A protein surface crowded with arginine poses a particular chemical problem. Each arginine offers a positive charge, hydrogen-bond donors and a long, partly nonpolar stem, and a binder must meet some combination of these while displacing the water around them. Such a site, on a YlxR family protein from Propionibacteriaceae, was the target of an antibody Fv.

Target sequence: MTTRPQRTCVGCRHVDDPANMARYVLVDGVVVADPTGHAQGRGAHVHVDDECWKRAVSGGFARSFRARVVVRSACQERLSAR

Starting Fv: VH: EVQLQESGPGLAKPSQTLSLTCSVTGSSFSNADWNWIRKFPGNKLEYMGYIDDEGNTKYNPSLKSQISITRDTSKNHYYLQLNSVTTEDTATYYCARTSDPRGGLDVWGTGTTVTVSS VL: DIVLTQSPASLPVSLGQRATISCRASKSVTIGQYSFLHWYQQKPGQPPKPLIYLGSNLHSGVPARFSGSGSGTDFTLNIHPVEEEDAATYYCQHDTDDSVTFGGGTKLEIK

Co-folded model of the target and the binder:
């Protein structure tokens, strides 16, 4: 078996399968969701849950991108309504 | 234990392309940035650039017309190519990892010295 | 680019005393709660060894006599008490979206 890729959630800082996360990129200082995974540039991964999202917004994105970021309220990727 | 080891020609002539290899053992490329740094005579350090675990690159602007960083995930190697070298490119070249969540350059190779002279 | 200025360039110190090394940035390297400023130790014939990451965090395996402090543009590496094996050159480094640069180094010598 080949090793599965792993990513650190920028919210909780735990390593996990990126299938459990959403990918985001930074475009001109604005965090933009990348639901297809095809956006060019450095990606940040966040578990699809509200606690990880809050931590990503409060500092995790800035640490990962090493930059000041703007996060708009509609940016968060969510699971289908459950 | 993660280990990085540079290899290169030792000697190059002006106008040639310098090609270096970093062999990575004890880790895959996942969840890290893979950097190149050089140390000039006189002990000044210069950051050259990185390739990340998705293949994205970022280069020092002063080098961007000369530099290329690539990787071969099947060999667990990554590479530095520096075009059109001059004697000013004489340095010890290091590869180094930046792992998340730590930050900074947390694992370094042993370095390889390249002299550029006629 | 953000310029990092280290002082002093050469620091003689007696065993058991405190060594204090300064790194000043031409622009702030602090973004939110994170200072993107790191410290390394390099001995002749060896690669740099990581000491401190993100301003004040000690890398694993680094003795507690090393500490980092500061924010914004002014940062300090302290070594107390200084031991014989601490003779080395110390570099600060930042990595922000502006640039990635190193300080000029501080050579610590045991008197």
């Amino acid at each position: 078996m080949t090793t599965r890729p792993q990513r650190t959630c920028v919210g909780c800082r735990h390593v996990d399968d990126p299938a459990n996360m959403a990918r985001y990129v930074l475009v001109d200082g604005v965090v933009v969701a990348d639901p297809t995974g095809h956006a060019q540039g450095r990606g940040a991964h966040v578990h699809v849950d509200d606690e990880c999202w809050k931590r990503a917004v409060s500092g995790g994105f800035a640490r990962s991108f090493r930059a000041r970021v703007v996060v708009r309220s509609a940016c968060q990727e969510r699971l289908s309504a459950r | 234990e993660v280990q990085l080891q540079e290899s290169g020609p030792g000697l190059a002539k002006p106008s040639q392309t310098l090609s270096l290899t970093c062999s990575v053992t004890g880790s895959s490329f996942s969840n890290a940035d893979w950097n190149w740094i050089r140390k000039f005579p006189g002990n000044k350090l210069e950051y050259m650039g990185y390739i990340d675990d998705e293949g994205n690159t970022k280069y020092n602007p002063s080098l961007k017309s000369q530099i290329s960083i690539t990787r071969d995930t099947s060999k667990n190697h990554y590479y530095l190519q520096l075009n059109s070298v001059t004697t000013e490119d004489t340095a010890t070249y290091y590869c180094a990892r930046t792992s998340d969540p730590r930050g900074g350059l947390d694992v370094w190779g042993t370095g390889t010295t390249v002299t550029v002279s006629s | 680019d953000i310029v990092l200025t280290q002082s002093p360039a050469s620091l003689p110190v007696s065993l058991g005393q405190r060594a204090t090394i300064s790194c000043r940035a031409s622009k702030s390297v602090t973004i939110g709660q994170y200072s993107f400023l790191h410290w390394y130790q390099q001995k002749p014939g060896q690669p740099p060894k990581p000491l401190i990451y993100l301003g004040s965090n000690l890398h694993s395996g680094v003795p507690a006599r090393f500490s980092g402090s500061g924010s914004g543009t002014d940062f300090t590496l302290n070594i107390h008490p200084v031991e014989e094996e601490d003779a080395a050159t110390y570099y600060c480094q930042h990595d922000t979206d502006d640039s990635v640069t190193f300080g000029g180094g501080t050579k610590l010598e045991i008197k």

A structure prediction model supplied all the structures and binding outcomes described here; none was measured. Residues are numbered sequentially along each chain, with antibody residues marked heavy or light and all others belonging to the target. Each candidate was built on, and compared with, the best design so far, called the reference.

## Candidate 1: heavy P101T

Heavy P101, in CDR-H3, hydrogen-bonded through its backbone to R63. The candidate was a better predicted binder and became the reference. Threonine kept the same bond, so the contacts did not explain the gain, although removing the proline ring may have let the loop settle more comfortably.

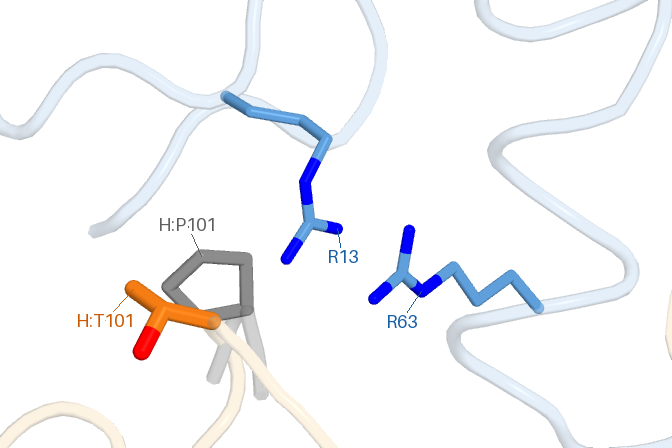
Heavy P101T beside target R13 and R63, with the old side chain gray, the new one orange and target residues blue. Throughout, dashed lines are the polar contacts of just the one model drawn; only those that persist from model to model count as bonds in the text.

## Candidate 2: heavy S28T + R102D

Heavy S28 in CDR-H1 had no lasting target contact, while heavy R102 in CDR-H3 made a backbone hydrogen bond to R63. Predicted binding improved, and both changes were kept. Heavy T28 remained uninvolved and heavy D102 retained the bond. Reversing a positive charge near R63 plausibly relieved repulsion, but neither change was tested alone.

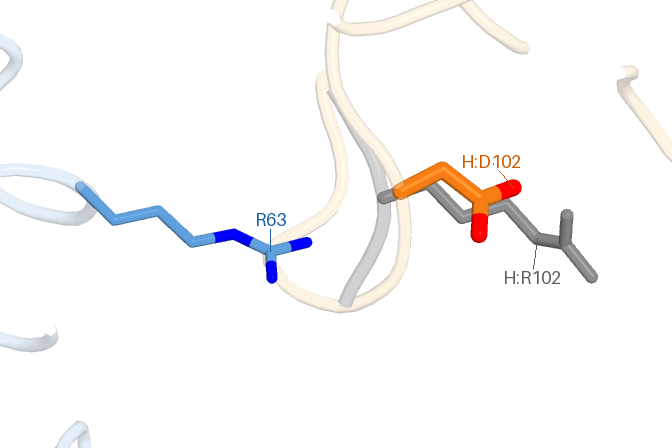
Heavy R102D with target R63.

## Candidate 3: heavy S99Y + light Y34W

Heavy S99 in CDR-H3 did not consistently reach the target; light Y34 in CDR-L1 lay against G59 and R63. The pair gave a better predicted binder, which became the reference. Heavy Y99 grazed V15, while light W34 added contact with A62 and a hydrogen bond to the G59 backbone. Broader coverage may have outweighed the hydrogen bonds lost from heavy Y50, D100 and D102, though the credit could not be divided between the changes.

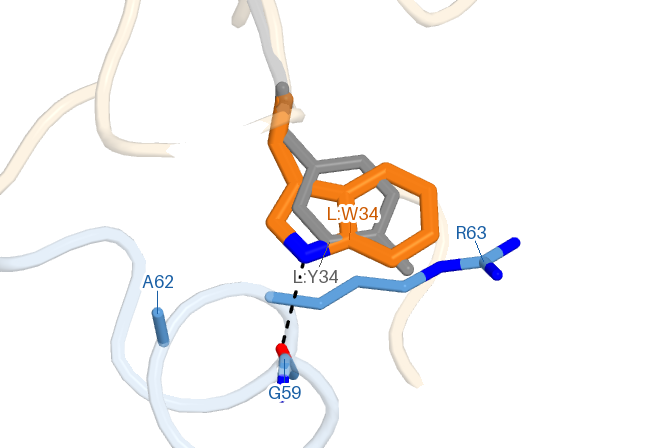
Light Y34W with target G59, A62 and R63.

## Candidate 4: light T96I

Light T96, in CDR-L3, only brushed R66. The candidate was an equivalent predicted binder, so the reference stood. Isoleucine was just as peripheral, and hydrogen bonds gained elsewhere came with some lost packing. This position seemed too far out for its polarity to matter much.

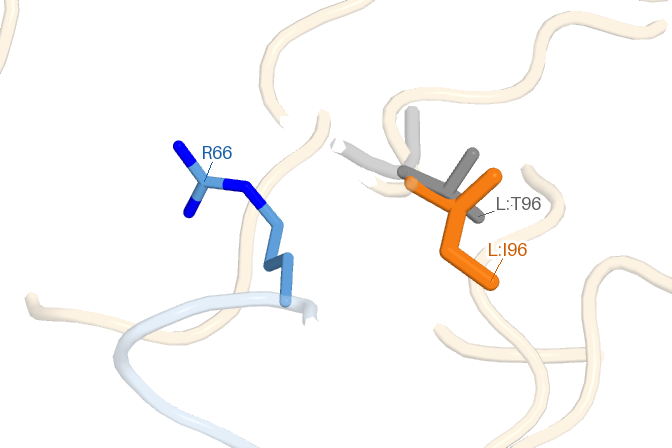
Light T96I with target R66.

## Candidate 5: light T96I + V100W

The same change at the edge of R66 was combined with one at light V100, a CDR-L3 residue without persistent target contact. A poorer predicted binder resulted and was discarded. Light W100 reached R66, but light W34 lost contact with A62 and light D97 with A67. Since light T96I alone had been neutral, the bulky tryptophan probably disturbed its neighbors in this combination.

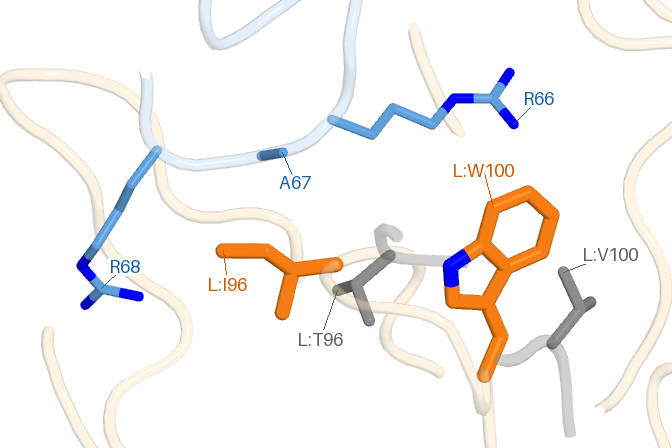
Light T96I + V100W with target R66, A67 and R68.

## Candidate 6: heavy D100Y

In CDR-H3, heavy D100 rested against T8 and formed a salt bridge with R13. The candidate was neither a better nor a poorer predicted binder and was not kept. Tyrosine preserved the T8 contact without the bridge, and heavy Y50 and D102 regained hydrogen bonds. The bridge was apparently worth little, or was readily compensated.

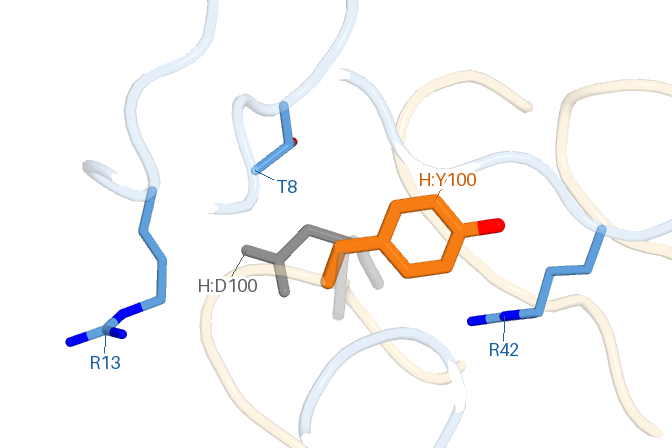
Heavy D100Y with target T8, R13 and R42.

## Candidate 7: heavy D100G + light V100W

This candidate removed the heavy D100 side chain from T8 and R13 and enlarged the noncontacting light V100. Predicted binding was about the same, leaving the reference in place. Glycine scarcely met T8, light W100 leaned on R66, and heavy T101 gained a hydrogen bond to R63. Given candidate 5, a benefit from glycine may have offset a cost from tryptophan.

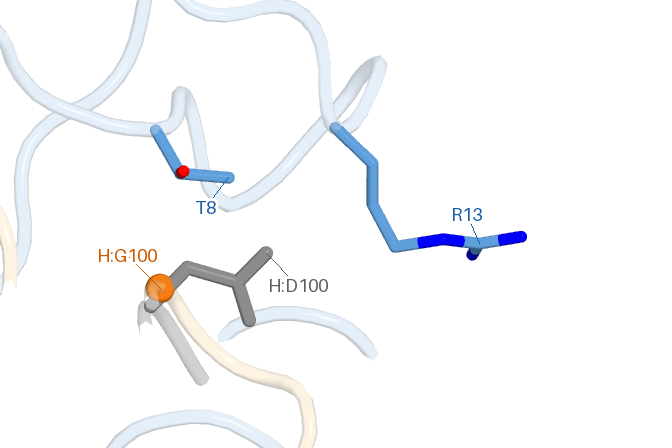
Heavy D100G with target T8 and R13.

## Candidate 8: heavy E54L + D102E

Heavy E54 in CDR-H2 formed salt bridges with R7 and R23, and heavy D102 in this reference did so with R13 and R63. The candidate was a far poorer predicted binder and was dropped. Both replacements made only glancing contact, and heavy D33 also lost its bridge to R66. Leucine could not pair with a charge, and the longer glutamate probably misplaced its carboxylate; either could have contributed.

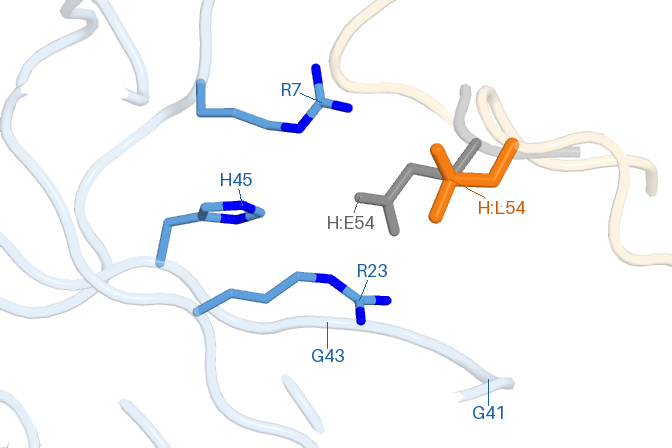
Heavy E54L with target R7, R23, G41, G43 and H45.

## Candidate 9: light F36P

The ring of light F36, in CDR-L1, lay against R63 and R66. Proline made a poorer predicted binder and was rejected. It touched only R66, and light W34 lost its packing against G59 and A62. The phenyl ring probably both covered the arginine stems and supported the neighboring tryptophan, though proline may also have distorted the backbone.

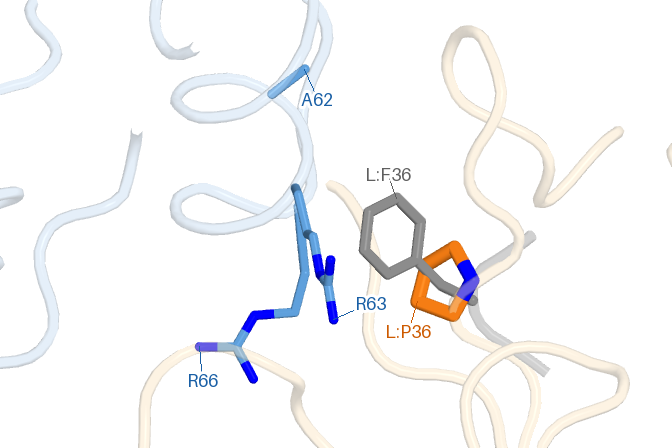
Light F36P with target A62, R63 and R66.

## Candidate 10: light W34F

Light W34 covered G59, A62 and R63 and hydrogen-bonded to the G59 backbone. The candidate proved a comparable predicted binder, and tryptophan stayed. Phenylalanine kept contact with G59 and R63 but gave up A62 and the hydrogen bond, while heavy E54 lost its hold on R7. An aromatic face seemed sufficient here, which cautioned against crediting the gain in candidate 3 to the indole's bond.

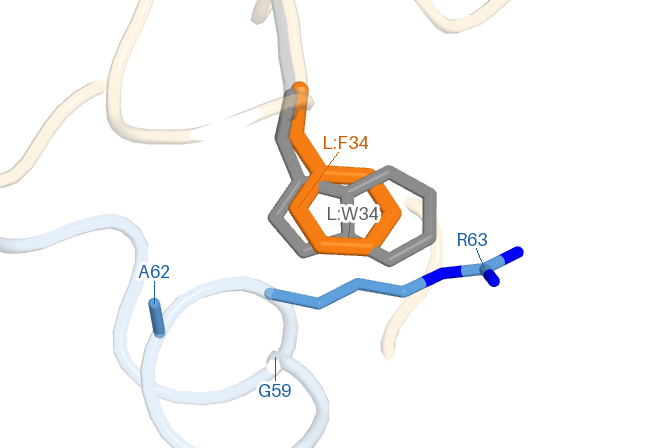
Light W34F with target G59, A62 and R63.

## Candidate 11: heavy E54Q + D100F

Two acids were neutralized: heavy E54, paired with R7 and R23, and heavy D100, beside T8 and paired with R13. The result was a poorer predicted binder, which was set aside. Glutamine retained only a hydrogen bond to R23, while phenylalanine spread across T8, V10 and R13. Because tyrosine had been tolerated at heavy 100, the lost charge at heavy 54 was the likelier cause.

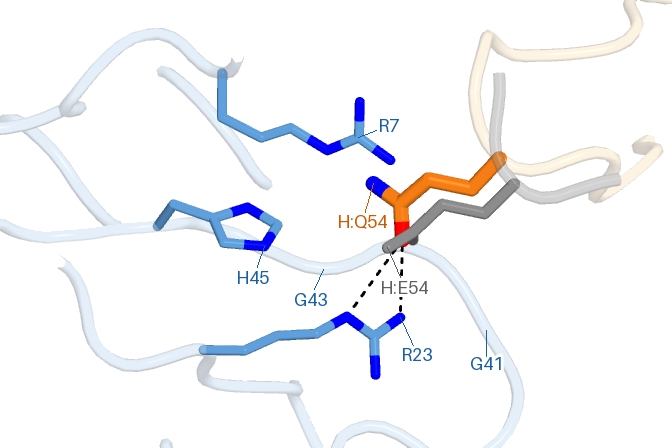
Heavy E54Q with target R7, R23, G41, G43 and H45.

## Candidate 12: heavy D53Y + light D97N

Heavy D53 in CDR-H2 formed a salt bridge with R7. Light D97 in CDR-L3 touched A67 and shared a backbone-to-backbone hydrogen bond with R66. Predicted binding declined, and neither change was kept. Asparagine preserved the light-chain contacts, whereas tyrosine merely rested against R7. The missing bridge was the more evident explanation, although both changes removed negative charge.

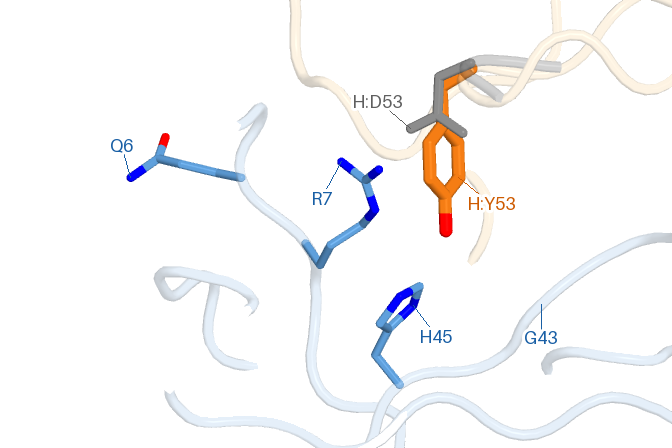
Heavy D53Y with target Q6, R7, G43 and H45.

## Candidate 13: heavy D33V + light D97P

Heavy D33 in CDR-H1 bridged R42 and R66, and light D97 held the backbone of R66. This was a much poorer predicted binder and went no further. Valine offered only nonpolar contact with R42, and proline, which lacks an amide hydrogen, touched R66 and A67 without the backbone bond. Heavy D52 picked up a salt bridge to R42, but this apparently could not repay the combined losses at R66.

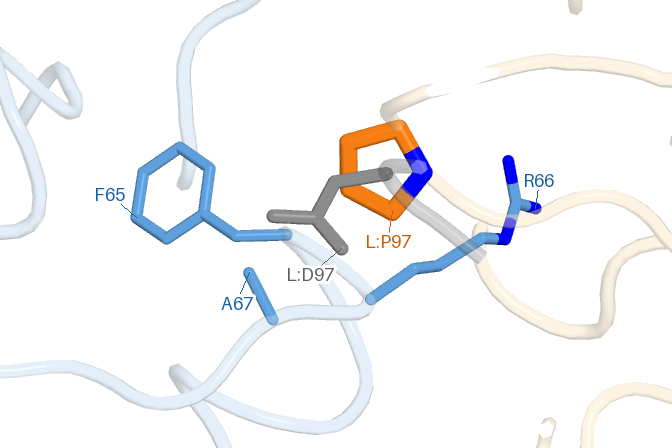
Light D97P with target F65, R66 and A67.

## Candidate 14: heavy S30T + light D95N + T96I

Heavy S30 in CDR-H1 skimmed P5 and Q6. In CDR-L3, light D95 formed a salt bridge with R66, which light T96 brushed. Predicted binding was essentially unchanged, and the reference remained. Heavy T30 hydrogen-bonded to the Q6 backbone, light N95 touched R66 without charge pairing, and light I96 stayed peripheral. The bridge may have been expendable because heavy D33 also served R66.

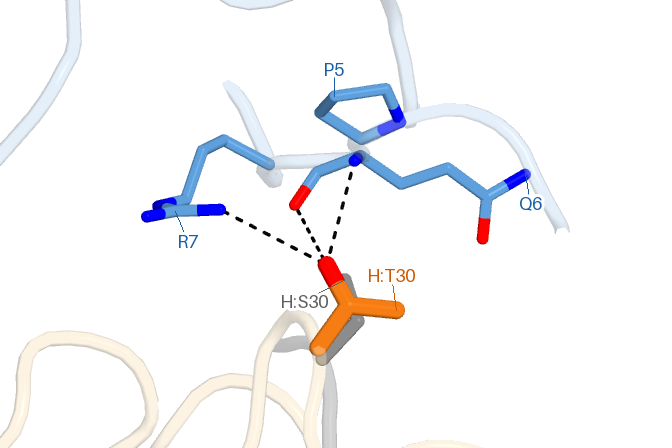
Heavy S30T with target P5, Q6 and R7.

## Candidate 15: heavy N31S + T101D + light I31E

Heavy N31 in CDR-H1 lay along Q6 and R7 and hydrogen-bonded to T8. Heavy T101 bonded to R13 and touched S64, and light I31 in CDR-L1 covered A67 and R68. Together the changes gave a far poorer predicted binder, which was discarded. Serine kept the T8 bonds but lost Q6 and R7. Aspartate gained a bridge to R13 and bonds to R63 and S64, while glutamate lay against A67 and R68 without forming a bridge. Lost packing and the cost of desolvating new acids may have dominated, but no single change could be blamed.

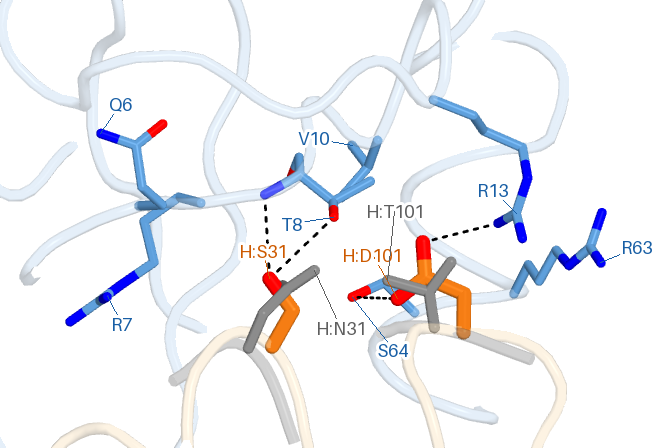
Heavy N31S + T101D with target Q6, R7, T8, V10, R13, R63 and S64.

## Candidate 16: heavy D100G + light D95N + T96I

Heavy D100 touched T8 and paired with R13, light D95 paired with R66, and light T96 lay at that arginine's edge. The candidate was a better predicted binder and became the reference. Both bridges disappeared: glycine only grazed T8, and the light-chain replacements behaved as in candidate 14. However, heavy T101 now nestled against R63 with an added hydrogen bond, and heavy Y50 bonded to R42. Glycine may have freed CDR-H3 to fit more closely, as candidate 7 also suggested, though it was never tested alone.

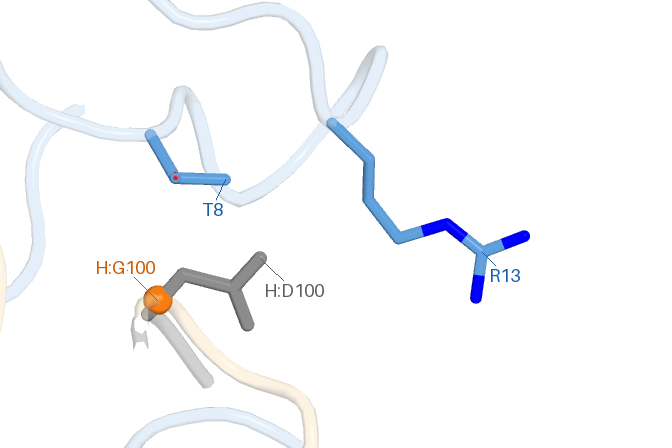
Heavy D100G with target T8 and R13.

## The resulting design

Candidate 16 was the best overall, a far better predicted binder than the starting Fv, with a confidently modelled interface. It carried heavy S28T + S99Y + D100G + P101T + R102D and light Y34W + D95N + T96I.

Final Fv: VH: EVQLQESGPGLAKPSQTLSLTCSVTGSTFSNADWNWIRKFPGNKLEYMGYIDDEGNTKYNPSLKSQISITRDTSKNHYYLQLNSVTTEDTATYYCARTYGTDGGLDVWGTGTTVTVSS VL: DIVLTQSPASLPVSLGQRATISCRASKSVTIGQWSFLHWYQQKPGQPPKPLIYLGSNLHSGVPARFSGSGSGTDFTLNIHPVEEEDAATYYCQHNIDDSVTFGGGTKLEIK

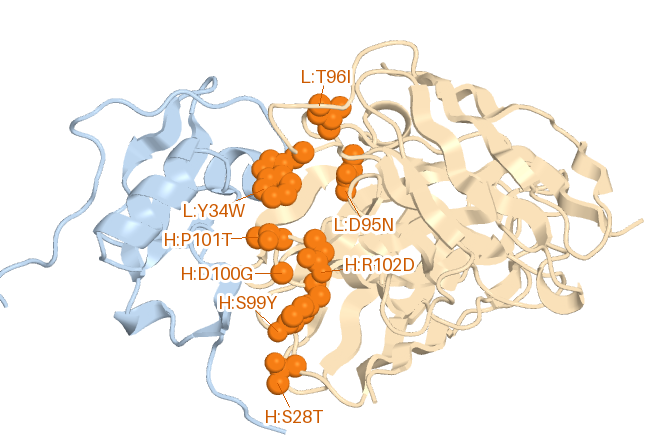
The final complex, with the target pale blue, the binder pale orange and side chains that differ from the start as orange spheres.

The predictions favored acids at particular positions: heavy D33 between R42 and R66, heavy D53 and E54 against R7 and R23, and heavy D102 beside R63. They also favored aromatic rings at light 34 and 36, covering G59, R63 and R66. The best design retained heavy N31 along Q6 to T8, a nonpolar light I31 at A67 and R68, and the backbone bond from light 97 to R66, and it placed threonine next to glycine at heavy 101 and 100.

The predictions disfavored proline at light 36 and, with less certainty because those changes came in groups, proline at light 97, extra bulk at light 100, and neutralizing or lengthening the key acids. Negative charge was not favored everywhere: the acids at heavy 100 and light 95 were dispensable, and the candidate adding acids at heavy 101 and light 31 fared badly. In the models, this target rewarded well-placed carboxylates on some arginines, together with close, uncharged contact along their stems.